The target is the ATPase of an ABC transporter from Flavicella, and the sequence used here may be just one domain of it. Its site is a mixed surface of helices, strands and loops, with acidic and polar side chains set among aromatic and other hydrophobic ones.

Target sequence: MRLNKEIMVTDYKTFPEDAKVWVFPSEKKIYKHEIEELEEKLTAFISKWTKNKENFEATFTIQYNRFIVIFASSEITISTETTNELINFIISLQTEYETELMDKMNPCFKQGQYVQYKDLKEFKKLIKDKAVNKKNIVFDNTITNKFEFENYWEVPASESWYGNLFK

The starting design is an 83-residue minibinder that meets this surface with two helices: SSSSSSSSKKRKKKYQKRRAERHLILQLFQAIQQPVEERIEEAASDANSDDRSEEVAELIELIQQLRRQYQLGLSELDQPPLP

The predicted pose of the binder on its target:
Amino acid sequence: MRLNKEIMVTDYKTFPEDAKVWVFPSEKKIYKHEIEELEEKLTAFISKWTKNKENFEATFTIQYNRFIVIFASSEITISTETTNELINFIISLQTEYETELMDKMNPCFKQGQYVQYKDLKEFKKLIKDKAVNKKNIVFDNTITNKFEFENYWEVPASESWYGNLFK
Amino acid sequence: SSSSSSSSKKRKKKYQKRRAERHLILQLFQAIQQPVEERIEEAASDANSDDRSEEVAELIELIQQLRRQYQLGLSELDQPPLP
């Protein structure tokens, strides 16, 4: 019997447009049996991260079996120390799951129903071989706020910072 | 309450400007990294011993360190000004 989780893990849509966003693209696909465990860890981290911080709300979503996306809303500037708590947690996940999560420049792109993760050298080879073109959807994992997440996270490759690779 | 049209438009323009600046910086990192990656491939195929592979490896580490520092600071660059 599977336990139902609290709805808060899906509530990022209620956050304001200027809410902070961090996208952590996993080099390895996050499989279904790992997602439930990962959600528990993220829920526990968010609970601890927001505890005793006034007017600081946070949540997460896991997208495409690959992206850990963190949202935070605060009335005051989110401190470097608070950001480092998140980064240290993500580093611990990198170790536990033996995957890169911190490189936002490695291309992630849609290929059919799946999201591929490549290093930049492999991506350039795919472009040269015409396996990827300028109309393919890529993910800009360097976005930093909810407005960008909603409007500029998934874009045609020609409209991304990879656009200069398509001549 | 607030003048949502003016405040929202100013915030949208700020984010779009920062996105364009970020894209330029990322393209600069890409442009620097490509020649260094080509030097690694040349060094790996060279049977003759020399110190070029060590120098290239040190340069790669520096570029990756600078890239990681920039990526970690992205959220701070988009923070609103302090009061």
């Amino acid at each position: 019997m599977r336990l139902n989780k609290e709805i808060m893990v899906t509530d990022y849509k209620t956050f304001p447009e200027d809410a902070k966003v961090w996208v952590f693209p996993s080099e390895k696909k996050i499989y279904k049996h790992e997602i439930e465990e990962l959600e528990e860890k993220l829920t526990a981290f968010i609970s601890k991260w927001t505890k005793n911080k006034e007017n600081f709300e946070a949540t997460f979503t896991i997208q495409y079996n690959r992206f850990i996306v963190i949202f935070a809303s605060s009335e005051i500037t989110i401190s470097t120390e608070t950001t480092n708590e998140l980064i240290n947690f993500i580093i611990s996940l990198q170790t536990e799951y033996e995957t890169e999560l911190m490189d936002k420049m490695n291309p992630c792109f849609k290929q059919g129903q799946y999201v591929q993760y490549k290093d930049l050298k492999e991506f350039k080879k795919l472009i040269k071989d015409k396996a990827v073109n300028k109309k393919n959807i890529v993910f800009d994992n360097t976005i930093t706020n909810k407005f960008e997440f909603e409007n500029y996270w998934e874009v045609p490759a020609s409209e991304s910072w990879y656009g200069n690779l398509f001549k | 309450s607030s003048s949502s049209s003016s405040s929202s438009k100013k915030r949208k323009k700020k984010y779009q400007k920062r996105r364009a600046e970020r894209h330029l910086i990322l393209q600069l990192f890409q442009a620097i990294q490509q020649p260094v990656e080509e030097r690694i491939e040349e060094a790996a195929s060279d049977a003759n011993s020399d110190d070029r592979s060590e120098e290239v490896a040190e340069l790669i580490e520096l570029i990756q360190q600078l890239r990681r520092q920039y990526q970690l600071g992205l959220s701070e660059l988009d923070q609103p000004p302090l009061p």

At the outset, helix 1 of the binder runs past target residues E17, D140, T142, E148, Y152 and W161. Helix 2 lies against target K20, T80, I87 and the loop from D103 to M105. Every structure and every effect on binding below is a model's computed judgment, not a measurement. All edits are in the binder, and each mutant is made from and compared with the current lead, which at first is the starting design.

R67→S + D78→S is predicted to improve binding. In helix 2, R67 gives up a salt bridge to target D103 and contact with M105, leaving a serine that only grazes M102. In the loop beyond, D78 hydrogen-bonds to target T144 but sits close to E148, another acid. S78 stays against T144 without that charge. The pose also shifts: binder Y15 leaves target N145 and F147 for E148 and a hydrogen bond to D140, while binder Q16 loses its bond to Y152. Relief of repulsion is a plausible cause, though neither edit is tested alone. This mutant becomes the current lead.

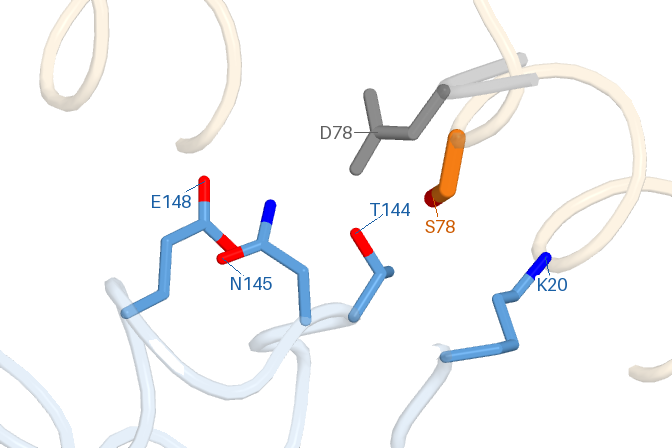
D78→S beside target K20, T144, N145 and E148, with the old side chain gray, the new one orange and target residues blue. These views use one predicted model apiece and draw its polar contacts as dashes; the text goes by what most predictions agree on, which may be fewer bonds.

R22→Q + Q27→M, both in helix 1, is predicted to impair binding severely. R22 lies against target T142 and T144, hydrogen-bonds to T144 and forms a salt bridge with E148, whereas Q27 only brushes M105 and W161. The mutant has no reliable placement on the target. Losing the arginine is the likelier cause, since it does much more at the interface.

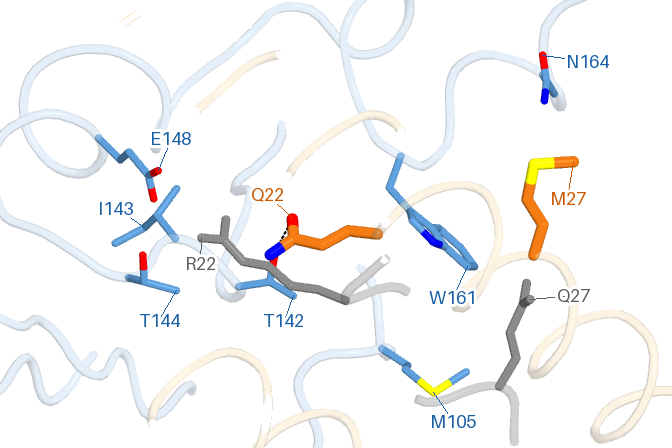
R22→Q + Q27→M with target M105, T142, T144, E148 and W161.

L26→M + R68→P is predicted to be highly damaging. L26, in helix 1, rests on target K104 and M105, and R68, in helix 2, hydrogen-bonds to target N84 and N88. No dependable bound arrangement emerges. Proline cannot make those bonds and tends to break a helix, but the more flexible methionine may share the blame.

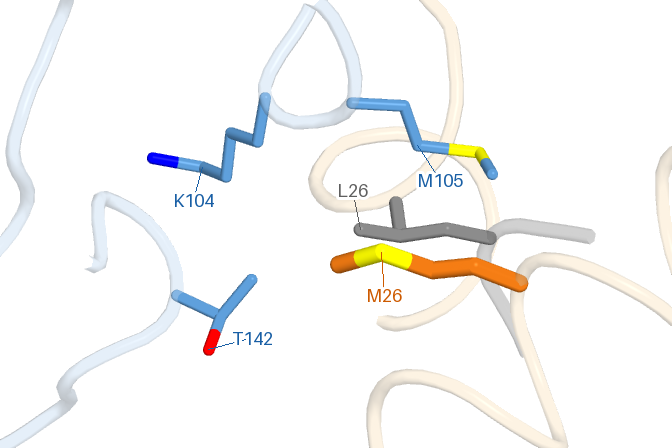
L26→M next to target K104, M105 and T142.

With R22→Y + S75→Y, binding is predicted to be greatly impaired. Tyrosine at 22 has no charge to pair with target E148. In helix 2, a bulky ring replaces the small S75, whose backbone hydrogen-bonds to target K20. The mutant's position is uncertain, so lost charge and possible crowding cannot be told apart.

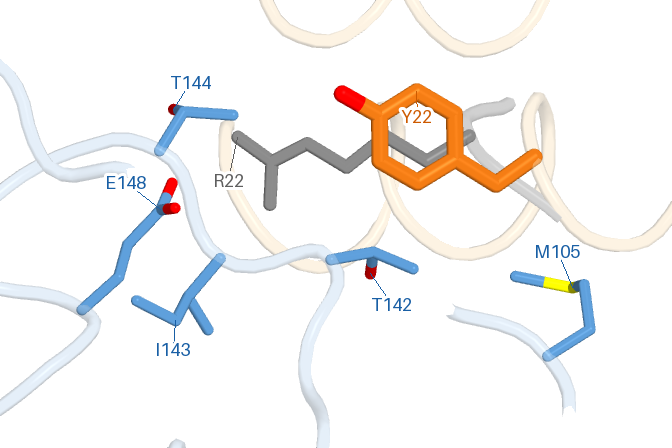
R22→Y among target M105, T142, I143, T144 and E148.

R22→Q alone is predicted to impair binding sharply. The glutamine hydrogen-bonds to target T142, but the salt bridge to E148 and the contacts with T144 are gone. A new contact between binder L72 and target N84 does not compensate. This isolates R22 as important, and suggests that a shorter, neutral hydrogen bonder cannot replace its reach and charge.

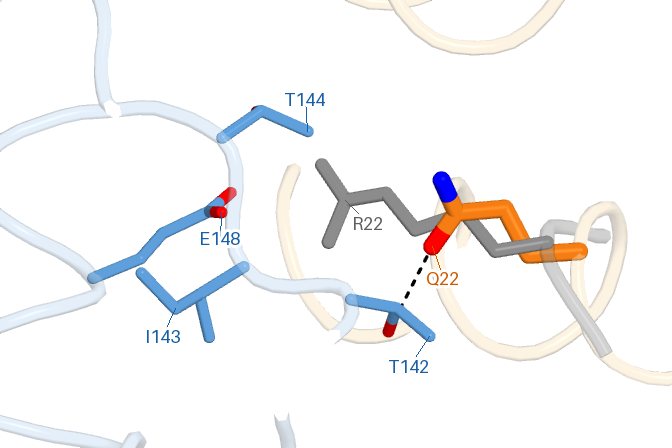
R22→Q with target T142, I143, T144 and E148.

Q30→H is predicted to be tolerated, with binding about unchanged. This helix 1 glutamine makes only glancing contact with target M105. Histidine sits more fully against it, while binder Y70 loses a hydrogen bond to the backbone of target M102. The gain and loss may cancel, and the current lead keeps Q30.

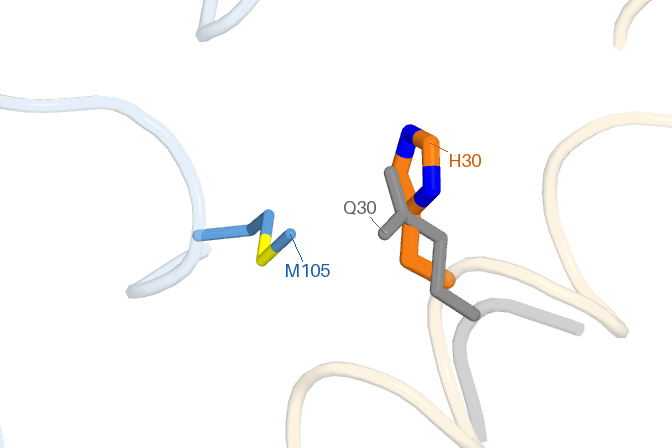
Q30→H beside target M105.

R19→K is predicted to be very damaging. R19, in helix 1, lies along target D140, S160 and W161 and hydrogen-bonds to the backbone of E159. With lysine, the binder finds no clear seat. Since the charge is preserved, the site probably depends on arginine's length and its flat guanidinium group, which can both donate hydrogen bonds and lie against neighbors.

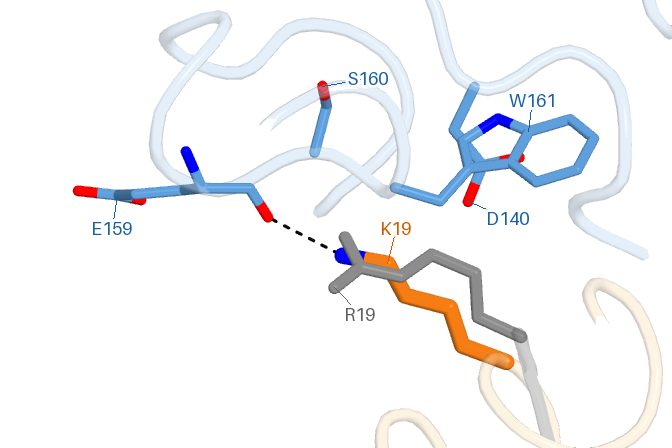
R19→K with target D140, E159, S160 and W161.

For R19→I + H23→M, the prediction is a large impairment of binding. Isoleucine cannot supply the side-chain hydrogen bond to the target E159 backbone. One turn along the helix, methionine replaces a ring that contacts target T142 and W161. The complex is too uncertain to show new contacts, and the cost of the edit at 23 remains unknown.

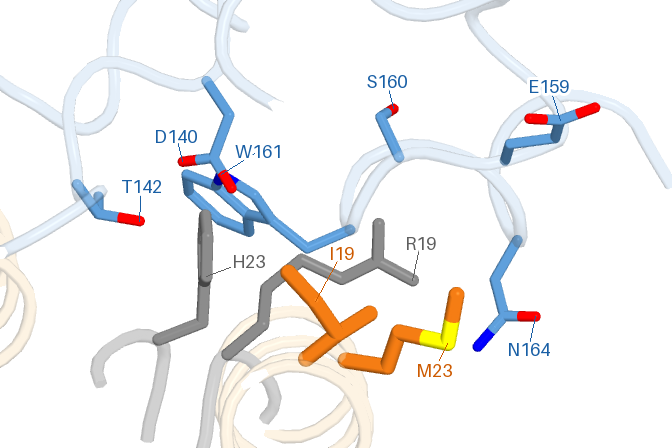
R19→I + H23→M near target D140, T142, E159, S160 and W161.

On its own, R19→L is predicted to impair binding heavily. Leucine offers hydrophobic surface that might suit target W161, but it is shorter than arginine and has no donor for the E159 backbone. Again the binder cannot be placed reliably, suggesting that nonpolar bulk is not enough here.

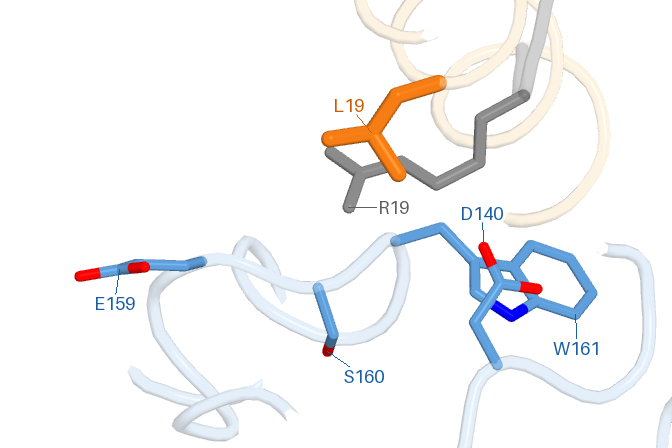
R19→L facing target D140, E159, S160 and W161.

Y15→E + R19→T is predicted to be severely damaging. Y15, in helix 1, hydrogen-bonds to target D140 and rests against E148 and Y152. Glutamate would bring a negative charge toward those acids, and threonine is probably too short to span R19's contacts. No trustworthy pose results, and either edit could be responsible.

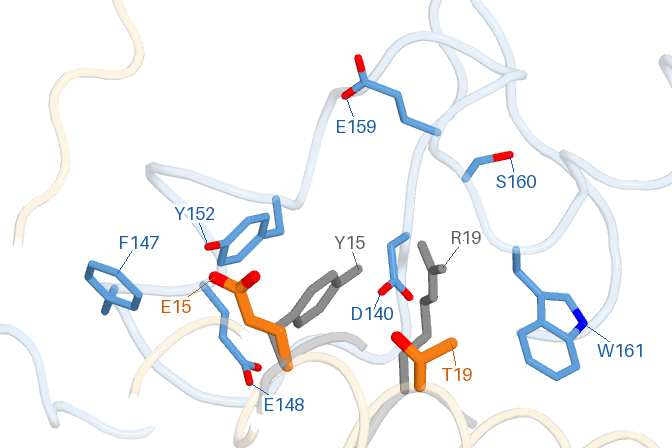
Y15→E + R19→T laid onto the current lead's pose, with target D140, E148, Y152, E159 and W161.

Q30→E + R68→E is predicted to do major damage to binding. Q30 is marginal to the interface, but R68 hydrogen-bonds to target N84 and N88, and glutamate is shorter and oppositely charged. The binding mode becomes ill-defined. Loss of R68 is a reasonable suspect, although the added negative charge at either position could matter.

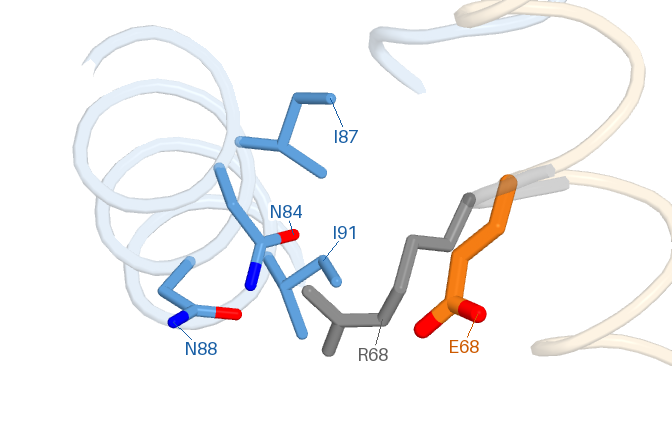
R68→E laid onto the current lead's pose, with target N84, I87, N88 and I91.

Y70→R is predicted to be advantageous. Both tyrosine and arginine at this helix 2 position hydrogen-bond to the backbone of target M102. Elsewhere, binder L72 gains contact with target N84, and binder Q71 lets go of M102. These contacts do not clearly explain the gain, though a positive charge may suit the neighborhood of target E100 and D103. The mutant takes over as the current lead.

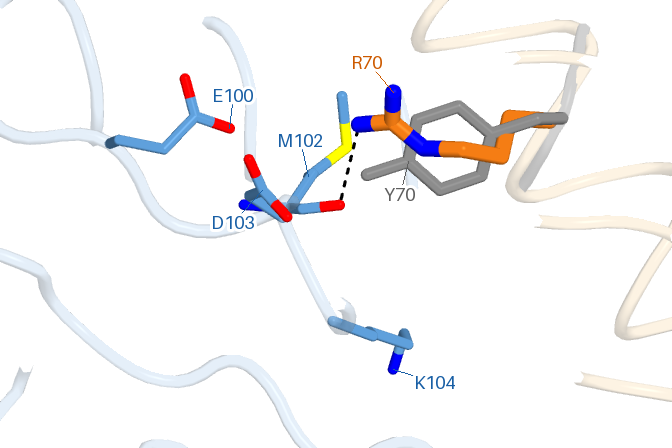
Y70→R beside target E100, M102, D103 and K104.

Y15→A + Q71→M is predicted to impair binding drastically. Alanine removes both the hydroxyl that bonds to target D140 and the ring that meets E148 and Y152. Q71, in helix 2, lies against target I87, a partner that could suit methionine. The mutant has no well-defined pose, so the loss of the tyrosine is a likely but unconfirmed cause.

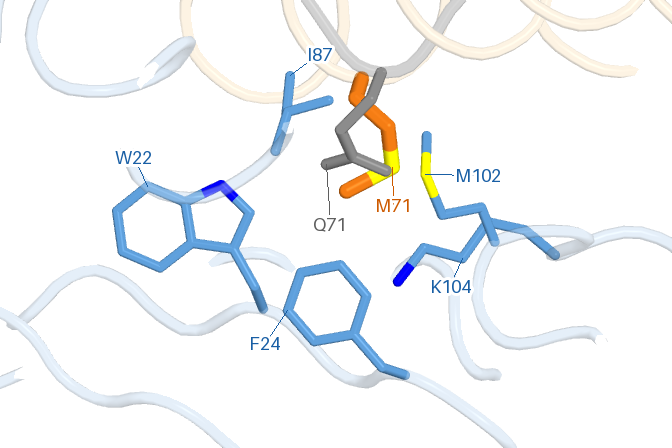
Q71→M with target W22, F24, I87, M102 and K104.

I63→R + S75→Q, both in helix 2, is predicted to improve binding. Position 63 has no persistent target contact with either side chain. S75 hydrogen-bonds to target W22 and, through its backbone, to K20. The longer glutamine keeps a bond to W22 and also lies against it, while the K20 bonds from positions 75 and 78 disappear. Binder Q64 picks up target I91. Fuller contact with the tryptophan may explain the gain, but an indirect effect of R63 is possible. Both edits enter the current lead.

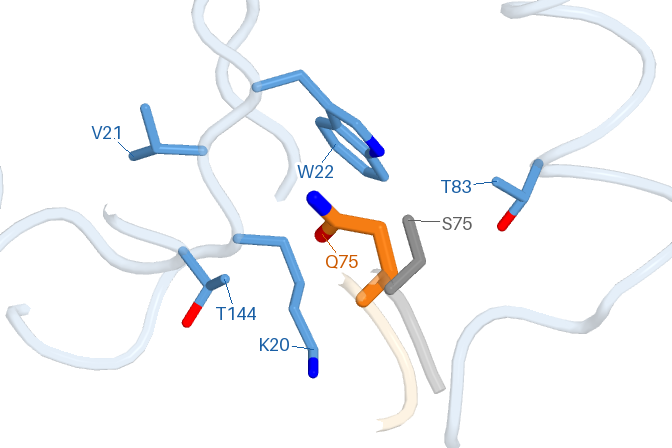
S75→Q with target K20, V21, W22, T83 and T144.

R11→V + L74→I is predicted to be strongly damaging. Valine at 11, in helix 1, keeps the contact with target F147 but loses the salt bridge to E17. Isoleucine at 74 meets target K104, as leucine does. The missing salt bridge is the visible difference, although both new residues are β-branched and may also suit their helices less well.

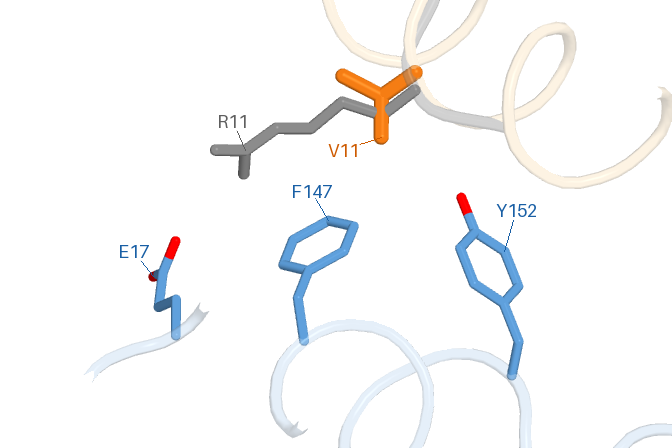
R11→V near target E17, F147 and Y152.

With Y15→H + R22→K, binding is predicted to be much impaired. Histidine still lies against target E148 and Y152 but makes no bond to D140. Lysine retains the E148 salt bridge and a bond to the T142 backbone, yet loses T144 and the close fit against T142. Binder R19 also slips off target W161. Keeping a ring and a charge appears insufficient, though the cost cannot be divided between the edits.

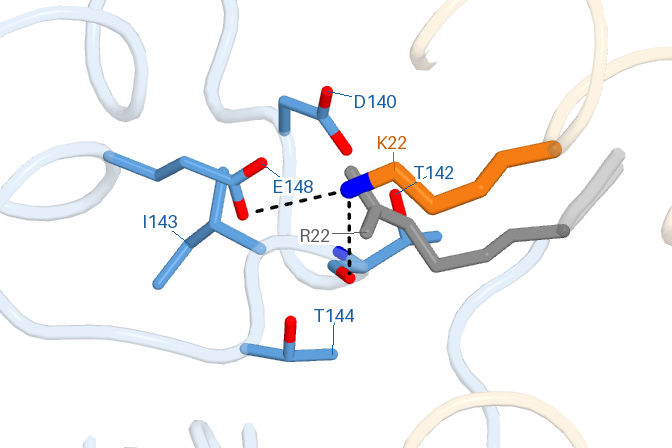
R22→K with target D140, T142, I143, T144 and E148.

The single edit Y15→S is predicted to impair binding greatly. Serine still touches target Y152 but reaches neither D140 nor E148. Binder R19 loses target W161 and its bond to the E159 backbone, and new hydrogen bonds from binder H23 to target D140 and T142 do not make up for it. Tyrosine seems to place its hydroxyl at the needed distance while helping to position its neighbors.

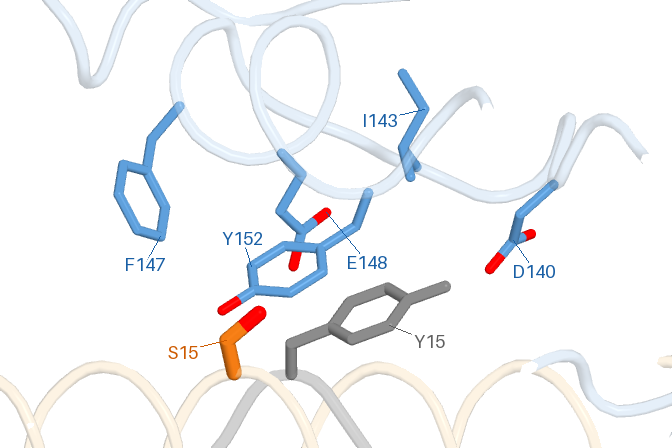
Y15→S among target D140, I143, F147, E148 and Y152.

R70→Y + Q75→I is predicted to be highly damaging. The restored tyrosine only skims target M102, K104 and T142, with no bond to the M102 backbone. Isoleucine stays against target W22 but cannot hydrogen-bond to it. Contacts from binder L26 to target K104 and from binder Q64 to target I91 also vanish. The reversal at 70 agrees with the earlier preference for arginine, so the share due to I75 is unclear.

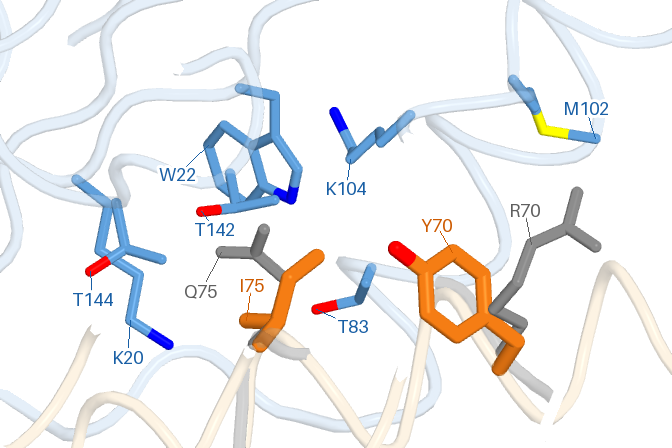
R70→Y + Q75→I with target W22, M102, K104 and T142.

The best design overall carries I63→R + R67→S + Y70→R + S75→Q + D78→S. It is predicted to bind far better than the starting design, and its interface is modelled with confidence.

Final sequence: SSSSSSSSKKRKKKYQKRRAERHLILQLFQAIQQPVEERIEEAASDANSDDRSEEVAELIELRQQLSRQRQLGLQELSQPPLP

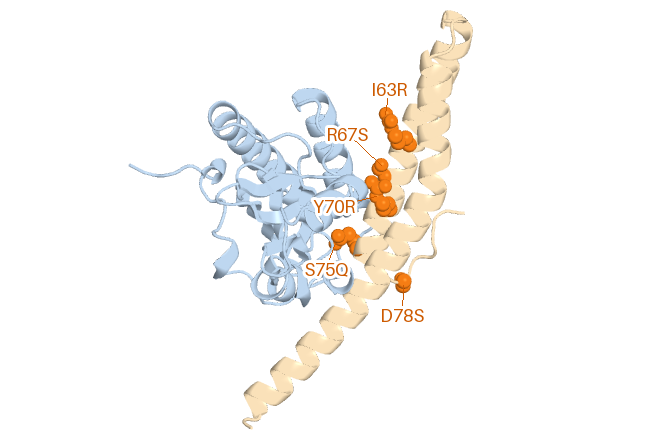
The final complex, with the target pale blue, the binder pale orange and the side chains that differ from the start as orange spheres.

For this target, the predictions favor a first helix with long, hydrogen-bonding side chains facing the acidic surface. The clearest needs, each supported by a single edit, are tyrosine at 15 for target D140, E148 and Y152, arginine at 19 for the target E159 backbone and W161, and arginine at 22 for target T142, T144 and E148. Arginine at 11, paired with target E17, also looks worth keeping, on evidence from a double edit only. Position 30 accepts glutamine or histidine.

On the second helix, arginine is favored over tyrosine at 70, beside target M102. Paired edits point less firmly to arginine at 68 for target N84 and N88, glutamine at 75 to both bond with and lie against target W22, and a small neutral residue at loop position 78. Binder L26, L72 and L74 supply nonpolar contact, though none is tested alone. The predictions argue against shortening Y15, R19 or R22, assuming that lysine can replace arginine, trading hydrogen bonders for purely hydrophobic residues, putting proline in helix 2, and placing acids near target D140 and E148.